Student: What is the starting design, and how does it sit on its target?
The target, heme oxygenase from Xanthomonadaceae: MRALMRDSLSVPDYVQVLRRHHAALAGWEQRESAWLHASGDADWRYQPRSPLLEQDLAALRATPPLPAPAPPLPDAGSRWGMLYVVEGARLGGRLIARQLRQRLPDAAPALSYFELGHADPACWRRFQQRLEQALPTPQSRQAAVDGARAMFAHFHTHFALETAA
The starting design, a 71-residue minibinder: MVEELIKKAYEFAKERYGVDEDDVKIKANEEDNYVIFTFKDKKGNLLAYLVIVVDGEIYIGPAVSAAIVLQ

This is the structural model for those sequences.
């Protein structure tokens, strides 16, 4: 995936960023849909990413790619680790959205994904509290670490393909 | 302000993953007051994290997208 912040950033470049995020996330969200719905509590709930990516792509007159298969789950407890990586991406999205509004104003109608959670920065802390409650034992924490590693590798694979082009 | 965020990044990598400062790559942005940091865990997996300040509070979390697209 090309860097968004280089001097020659274009709308087609941003479309590829959105498409690669959709490819990486949609299959995982489909596999985990019921679990994600059930994972929340009174203070935190998972918000689906693929509908926002689809909305953003449509705003730029683009279509989503074929979803990649979800990464293999090493253990049932590894779901929390995969979710940790996905949920943490909200923090970077705030910075990315700000840069896009300044450098690529034609993308402004297509920022729903990167602006997810922009109005609620405490959402990340509430998720971390939920995560701690869900992982009470060393075994559950190790399963989550294994899941997070798998999800980091999954994103790296789908984002690194841009540099080969 | 960025120096404090770099210190937080080093502390996080050491405390959470046992990774020494020499093995952590830092990319700091003074103007926007954030730090992207990357390192390999004990099994060699490349991990990417962000330190950011929002409303005077420091947040640390995974940052795969930010590590690639914020340069």
């Amino acid at each position: 995936m090309r860097a968004l912040m280089r001097d020659s950033l274009s709308v087609p470049d941003y479309v590829q960023v959105l498409r690669r995020h959709h490819a990486a996330l949609a299959g995982w969200e489909q596999r985990e849909s019921a679990w994600l719905h059930a994972s929340g509590d009174a203070d935190w709930r998972y918000q689906p990413r693929s509908p926002l990516l689809e909305q953003d792509l449509a705003a730029l007159r683009a279509t989503p790619p074929l979803p990649a298969p979800a990464p293999p789950l090493p253990d049932a407890g590894s779901r929390w680790g995969m979710l940790y990586v996905v949920e943490g991406a909200r923090l970077g999205g705030r910075l990315i959205a700000r840069q896009l509004r300044q450098r690529l104003p034609d993308a402004a109608p297509a920022l729903s994904y990167f602006e997810l959670g922009h109005a609620d920065p405490a959402c990340w802390r509430r998720f971390q509290q939920r995560l701690e409650q869900a992982l009470p034992t060393p075994q559950s924490r190790q399963a989550a670490v294994d899941g997070a590693r798998a999800m980091f590798a999954h994103f790296h694979t789908h984002f690194a393909l841009e540099t080969a082009a | 302000m960025v120096e404090e965020l770099i210190k937080k990044a080093y502390e996080f990598a050491k405390e959470r993953y046992g990774v020494d400062e020499d093995d952590v790559k830092i990319k700091a942005n003074e103007e926007d007051n954030y730090v992207i940091f990357t390192f390999k865990d004990k099994k060699g997996n490349l991990l990417a994290y962000l330190v950011i300040v929002v409303d005077g509070e420091i947040y640390i979390g995974p940052a795969v997208s930010a590590a690639i697209v914020l340069q």

Tutor: The structures and outcomes here are all computed, so statements about binding describe a modelled interface that no experiment has checked. The binder's strands lay Leu50, Ile52 and Tyr59 against target Leu91, while its Leu47, Tyr49, Pro62 and Val64 gather around target Phe152. Its second helix reaches target His21, Ile96 and Phe159. Binder Asp32, Asp41 and Glu57 form salt bridges with target Arg98, Arg149 and Arg125, respectively. This design is our template, and any variant that improves on it takes over that role.

Student: What does p.Tyr59Lys do?

Tutor: Predicted binding is greatly reduced. In strand 4, the tyrosine rests against target Leu91, Pro121, Trp124 and Arg125, whereas lysine only grazes target Gln128. Binder Asp41, Leu50 and Val54 also lose contacts. A flexible, charged chain probably cannot replace a broad ring on this largely nonpolar patch.

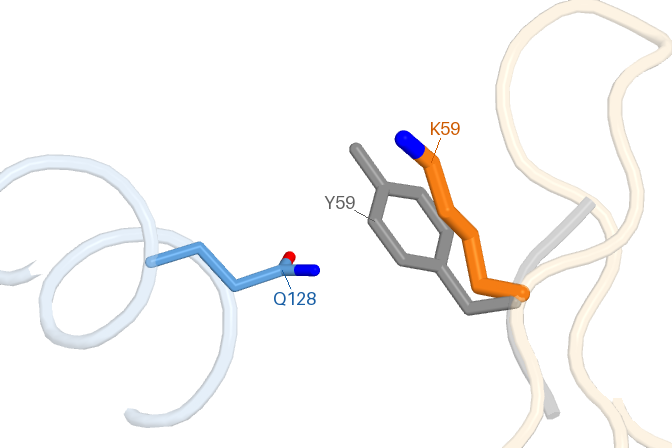
Close-up of p.Tyr59Lys, with the old side chain in gray, the new one in orange and target Gln128 in blue. Only one of the repeated predictions is pictured each time, with dashes for its possible hydrogen bonds; a bond that most other predictions lack is treated as absent in the text.

Student: And p.Gln71Arg, at the C-terminus?

Tutor: This variant is predicted to bind much worse. Glutamine lies against target Ala3, but arginine ends up near target Arg6, and the binder shifts. Repulsion between the positive charges may contribute.

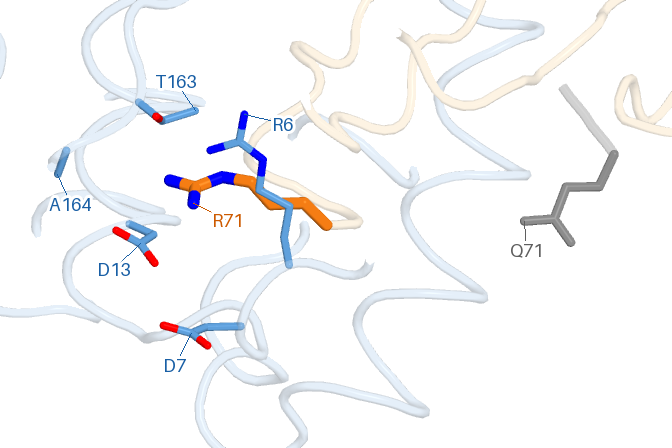
The p.Gln71Arg site with target Arg6, Asp7, Asp13, Thr163 and Ala164.

Student: How does p.Val64Glu/p.Ala66Val fare?

Tutor: It is a far poorer predicted binder. In the template, loop residue Val64 nestles against target Val85, Phe152 and Phe155, and Ala66 in helix 2 skims target Gly92 and Ile96. The variant cannot be placed reliably. Burying a charge or crowding the helix could each be responsible.

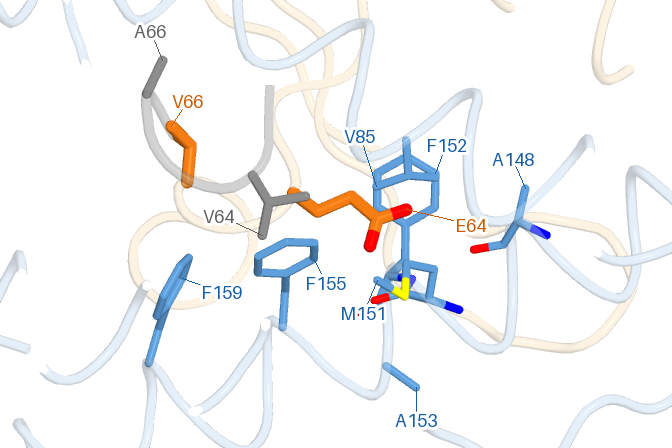
Substitutions p.Val64Glu/p.Ala66Val overlaid on the template's pose, near target Val85, Phe152 and Phe155.

Student: What about p.Ile68Tyr?

Tutor: Predicted binding is improved, and this becomes the template. Isoleucine in helix 2 touches target Phe159. Tyrosine keeps that contact and extends to target Val17 and Arg20, so the larger ring seems to cover surface that isoleucine cannot reach.

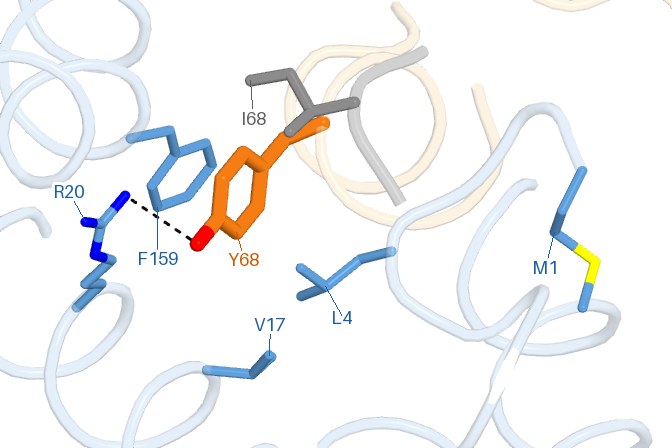
The p.Ile68Tyr site with target Val17, Arg20 and Phe159.

Student: What happens with p.Leu46Lys?

Tutor: Predicted binding is essentially unchanged, so the template stays. Leucine in strand 3 only brushes target Phe152, while lysine lies against target His156. Binder Tyr68 gains packing and a hydrogen bond with that histidine, but Val69 loses its backbone hydrogen bond to target Leu4. These changes may offset each other.

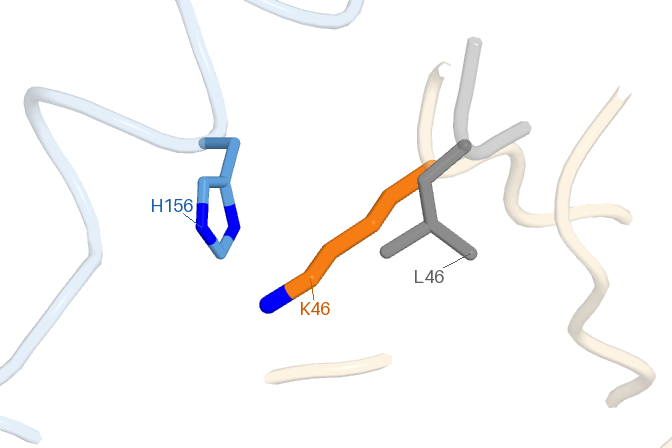
The p.Leu46Lys site beside target His156.

Student: And p.Leu50Ala?

Tutor: It is predicted to bind far worse. Leucine reaches from strand 3 to target Leu91 and Leu95, and alanine makes no lasting contact. Binder Tyr49 and Val64 lose some packing, and Glu57 loses its salt bridge, suggesting that nonpolar bulk here helps seat the wider interface.

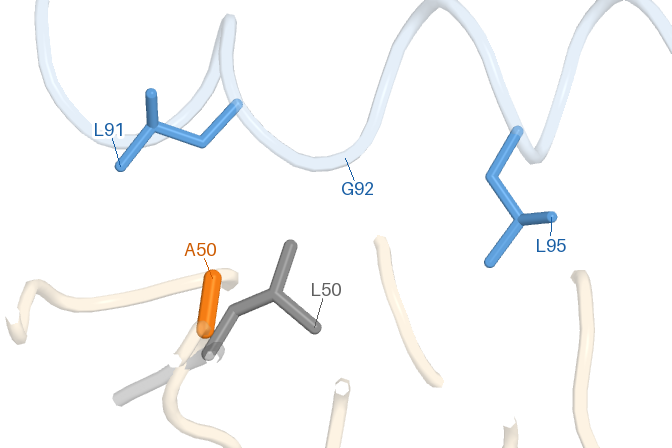
The p.Leu50Ala site with target Leu91, Gly92 and Leu95.

Student: What is the effect of p.Glu57Ile?

Tutor: Predicted binding is sharply reduced. Glutamate in strand 4 pairs with target Arg125, which isoleucine cannot do, and no dependable arrangement of the complex emerges. The charge pair probably helps position this strand.

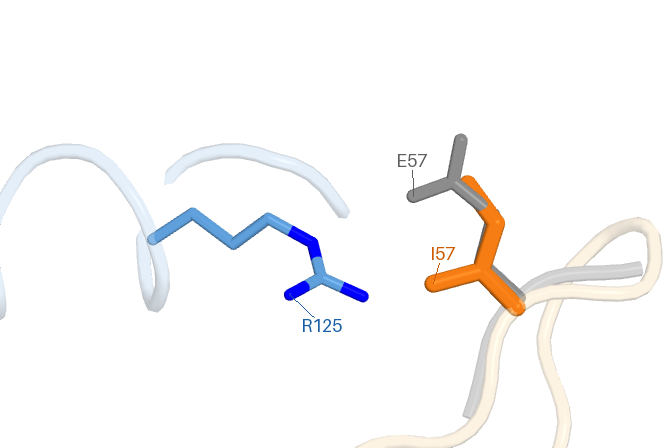
Substitution p.Glu57Ile overlaid on the template's pose, beside target Arg125.

Student: How about p.Lys43Trp/p.Leu70Glu?

Tutor: That gives a much poorer predicted binder. Tryptophan rests on target Arg149, removing a positive charge from the loop beside it. In helix 2, however, Leu70 gives up target Met5, Leu95 and Ile96, and the glutamate forms a salt bridge with target Arg2. Other contacts rearrange too. Lost nonpolar packing is a plausible cause, though neither substitution is tested alone.

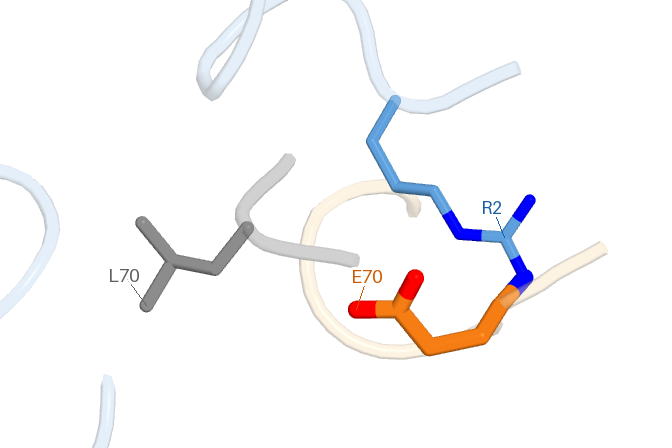
The p.Leu70Glu site beside target Arg2.

Student: What does p.Phe12Ile/p.Leu46Val do?

Tutor: Predicted binding is reduced. Phe12 in helix 1 lightly touches target Tyr84, and isoleucine has no persistent contact. Position 46 grazes target Phe152 with either side chain. Binder Val69 loses its backbone bond to target Leu4, but that also happens with p.Leu46Lys, so the contacts leave this result largely unexplained.

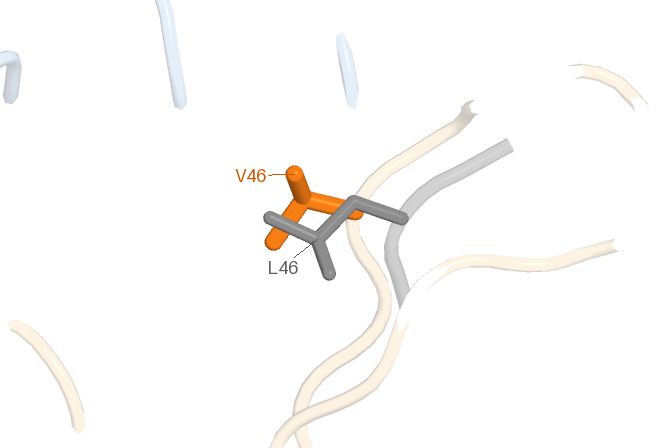
The p.Leu46Val site, with no target residue near enough to draw.

Student: And p.Asp41Gln?

Tutor: The variant is predicted to bind much worse. Aspartate in strand 2 lies against target Arg149 and forms a salt bridge with it. With glutamine, the binder's placement becomes uncertain. Glutamine can still make hydrogen bonds, so the negative charge, or perhaps the shorter reach, appears to matter.

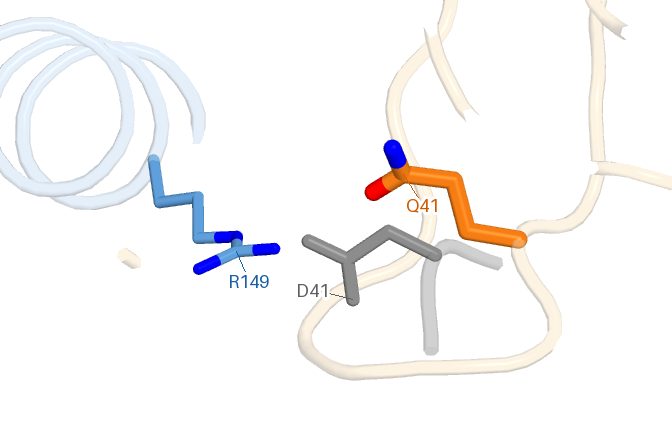
Substitution p.Asp41Gln overlaid on the template's pose, beside target Arg149.

Student: What comes of p.Leu47Glu/p.Ala48Ile?

Tutor: It is a poorer predicted binder. Both positions are in strand 3. Leu47 sits against target Phe152, which glutamate hardly reaches, while position 48 trades a faint touch on that ring for packing against target His156. The new contact may not repay the loss of leucine, but the two effects cannot be separated.

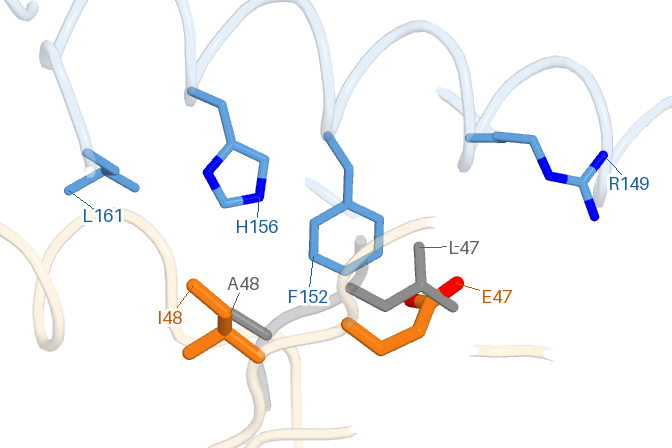
Substitutions p.Leu47Glu/p.Ala48Ile with target Arg149, Phe152, His156 and Leu161.

Student: How does p.Asn45Ala/p.Val69Ile fare?

Tutor: It is predicted to bind better, and both substitutions enter the template. Position 45 in strand 3 touches target Arg149 before and after. In helix 2, valine has a backbone bond to target Leu4 and contacts target Ile96, whereas isoleucine fits among target Leu4, Met5, Ile96 and Phe114. Binder Tyr68 gains packing and a hydrogen bond with target His156, while Ser65 loses packing against target His21. Fuller nonpolar contact may help, but the credit belongs to the pair.

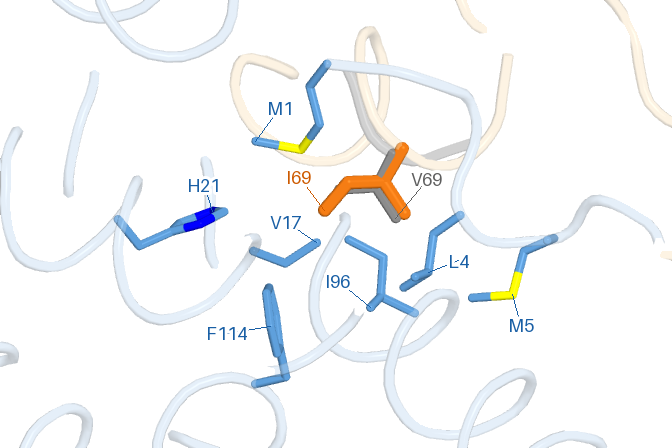
The p.Val69Ile site with target Leu4, Met5, Ile96 and Phe114.

Student: What about p.Ser65Ile?

Tutor: Predicted binding is greatly reduced. Serine in helix 2 forms a hydrogen bond with target His21. Isoleucine instead meets target Leu9, Val17, Ile96 and Leu100, with the binder sitting differently. The template's arrangement probably depends on a small polar residue here.

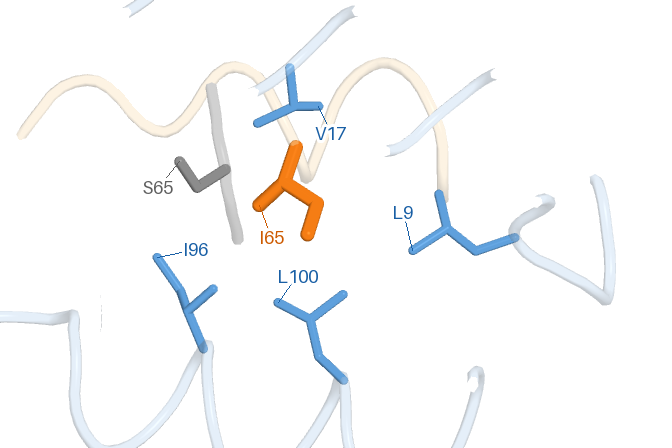
The p.Ser65Ile site with target Leu9, Val17, Ile96 and Leu100.

Student: And p.Leu47Lys/p.Ala66Glu?

Tutor: This is a far poorer predicted binder. Charges replace both the leucine against target Phe152 and the alanine close to target Gly92 and Ile96, and the resulting complex is too uncertain to read contacts from. Either charge could be costly in such nonpolar surroundings.

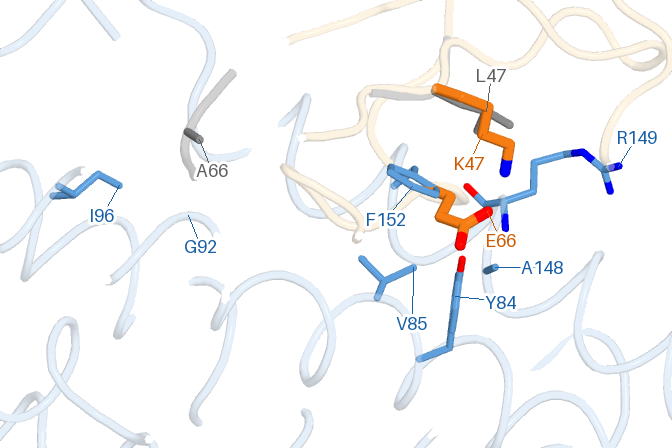
Substitutions p.Leu47Lys/p.Ala66Glu overlaid on the template's pose, near target Gly92, Ile96 and Phe152.

Student: What happens with p.Leu50Met?

Tutor: Predicted binding is about the same, and the template keeps leucine. Methionine retains target Leu91 and touches target Gly92 in place of Leu95, while binder Tyr68 loses its hold on target His156. Taken with the alanine variant, this suggests that position 50 needs a sizeable nonpolar side chain but allows some freedom in shape.

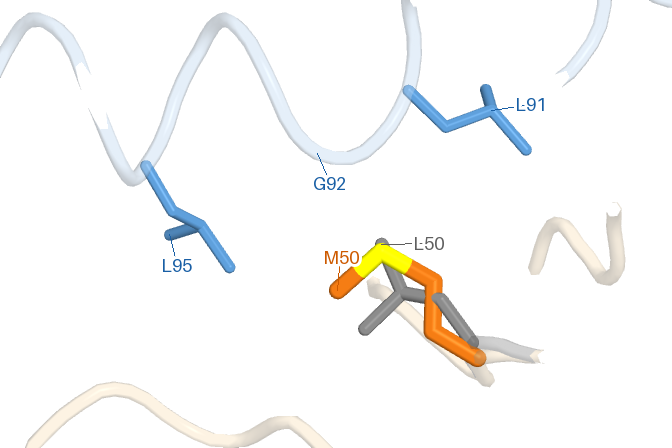
The p.Leu50Met site with target Leu91, Gly92 and Leu95.

Student: What does p.Lys43Gln/p.Ile69Val do?

Tutor: It leaves predicted binding roughly unchanged and is not carried forward. Glutamine still lies against target Arg149, without lysine's like charge. Valine gives up target Met5 and Phe114 but regains the backbone bond to target Leu4, and binder Asp32 loses its salt bridge to target Arg98. Relief of repulsion might balance the losses, or isoleucine may matter less than its contacts suggest.

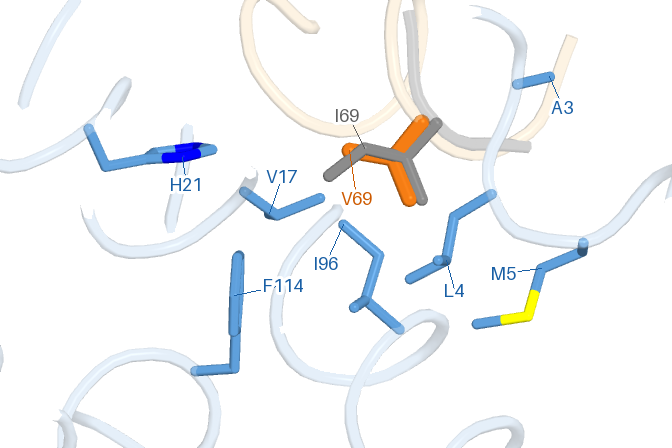
The p.Ile69Val site with target Leu4, Met5, Ile96 and Phe114.

Student: And p.Ala48Ser?

Tutor: The variant is predicted to bind about as well, so alanine stays. Both small side chains merely skim target Phe152, and the added hydroxyl seems to make little difference.

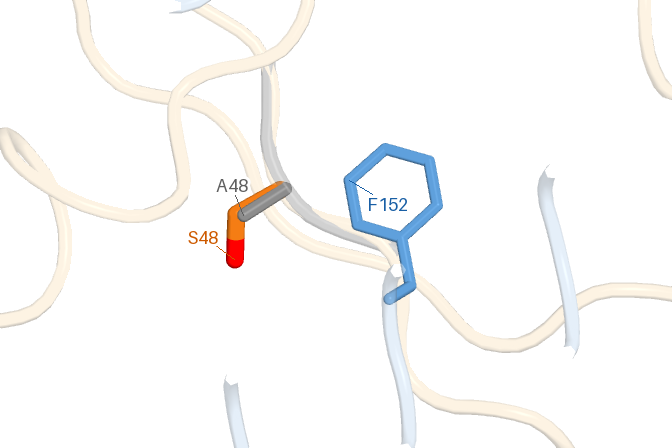
The p.Ala48Ser site beside target Phe152.

Student: How about p.Tyr49Val/p.Val64Leu?

Tutor: Predicted binding is strongly reduced. Tyr49 in strand 3 lies against target Tyr84 and Phe152 and hydrogen-bonds to the former, and valine sustains none of this. Leucine at 64 keeps that position's partners and adds target Ala89. Elsewhere, binder Asp41 and Ser65 gain packing, while Leu70 loses target Met5. Removing the aromatic ring is the likelier cause, although no variant isolates it.

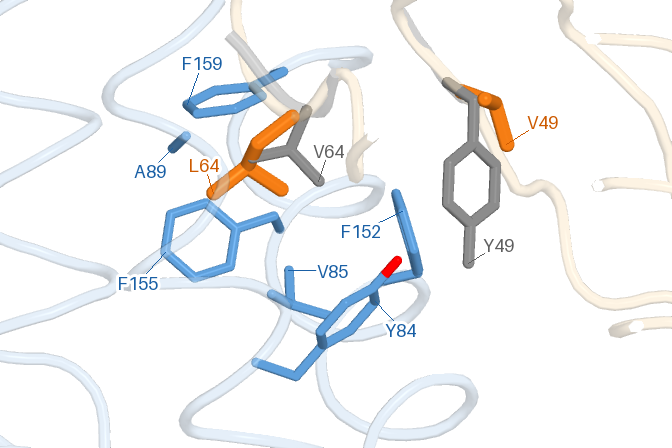
Substitutions p.Tyr49Val/p.Val64Leu with target Tyr84, Val85, Ala89, Phe152 and Phe155.

Student: Which design comes out best overall?

Tutor: The one carrying p.Asn45Ala/p.Ile68Tyr/p.Val69Ile. It is predicted to bind far better than the starting design, and its interface is modelled with confidence.
Its sequence: MVEELIKKAYEFAKERYGVDEDDVKIKANEEDNYVIFTFKDKKGALLAYLVIVVDGEIYIGPAVSAAYILQ

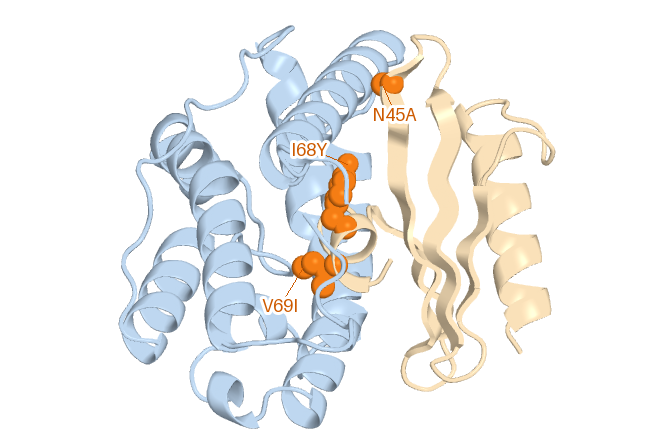
The whole final complex, with the target in pale blue, the binder in pale orange and the side chains from p.Asn45Ala/p.Ile68Tyr/p.Val69Ile as orange spheres.

Student: So what does this target want from a binder?

Tutor: The predictions favor a broad nonpolar interface supported by charge pairs. Single substitutions point to an aromatic residue at binder position 59, leucine or methionine at 50 against target Leu91, and acidic residues at 41 and 57 facing target Arg149 and Arg125. In helix 2, they favor a small hydrogen-bonding residue at 65 beside target His21, and tyrosine at 68 against target Phe159.

Paired substitutions give less certain support for keeping binder Leu47, Tyr49 and Val64 around target Phe152, a small Ala66 and a nonpolar Leu70 near target Ile96, and Ala45 together with isoleucine or valine at 69. Lysine at 46 and serine at 48 are tolerated. The predictions argue against shrinking the central nonpolar side chains, putting charges on nonpolar patches, neutralizing Asp41 or Glu57, adding bulk at 65, or ending the binder with an arginine near target Arg6.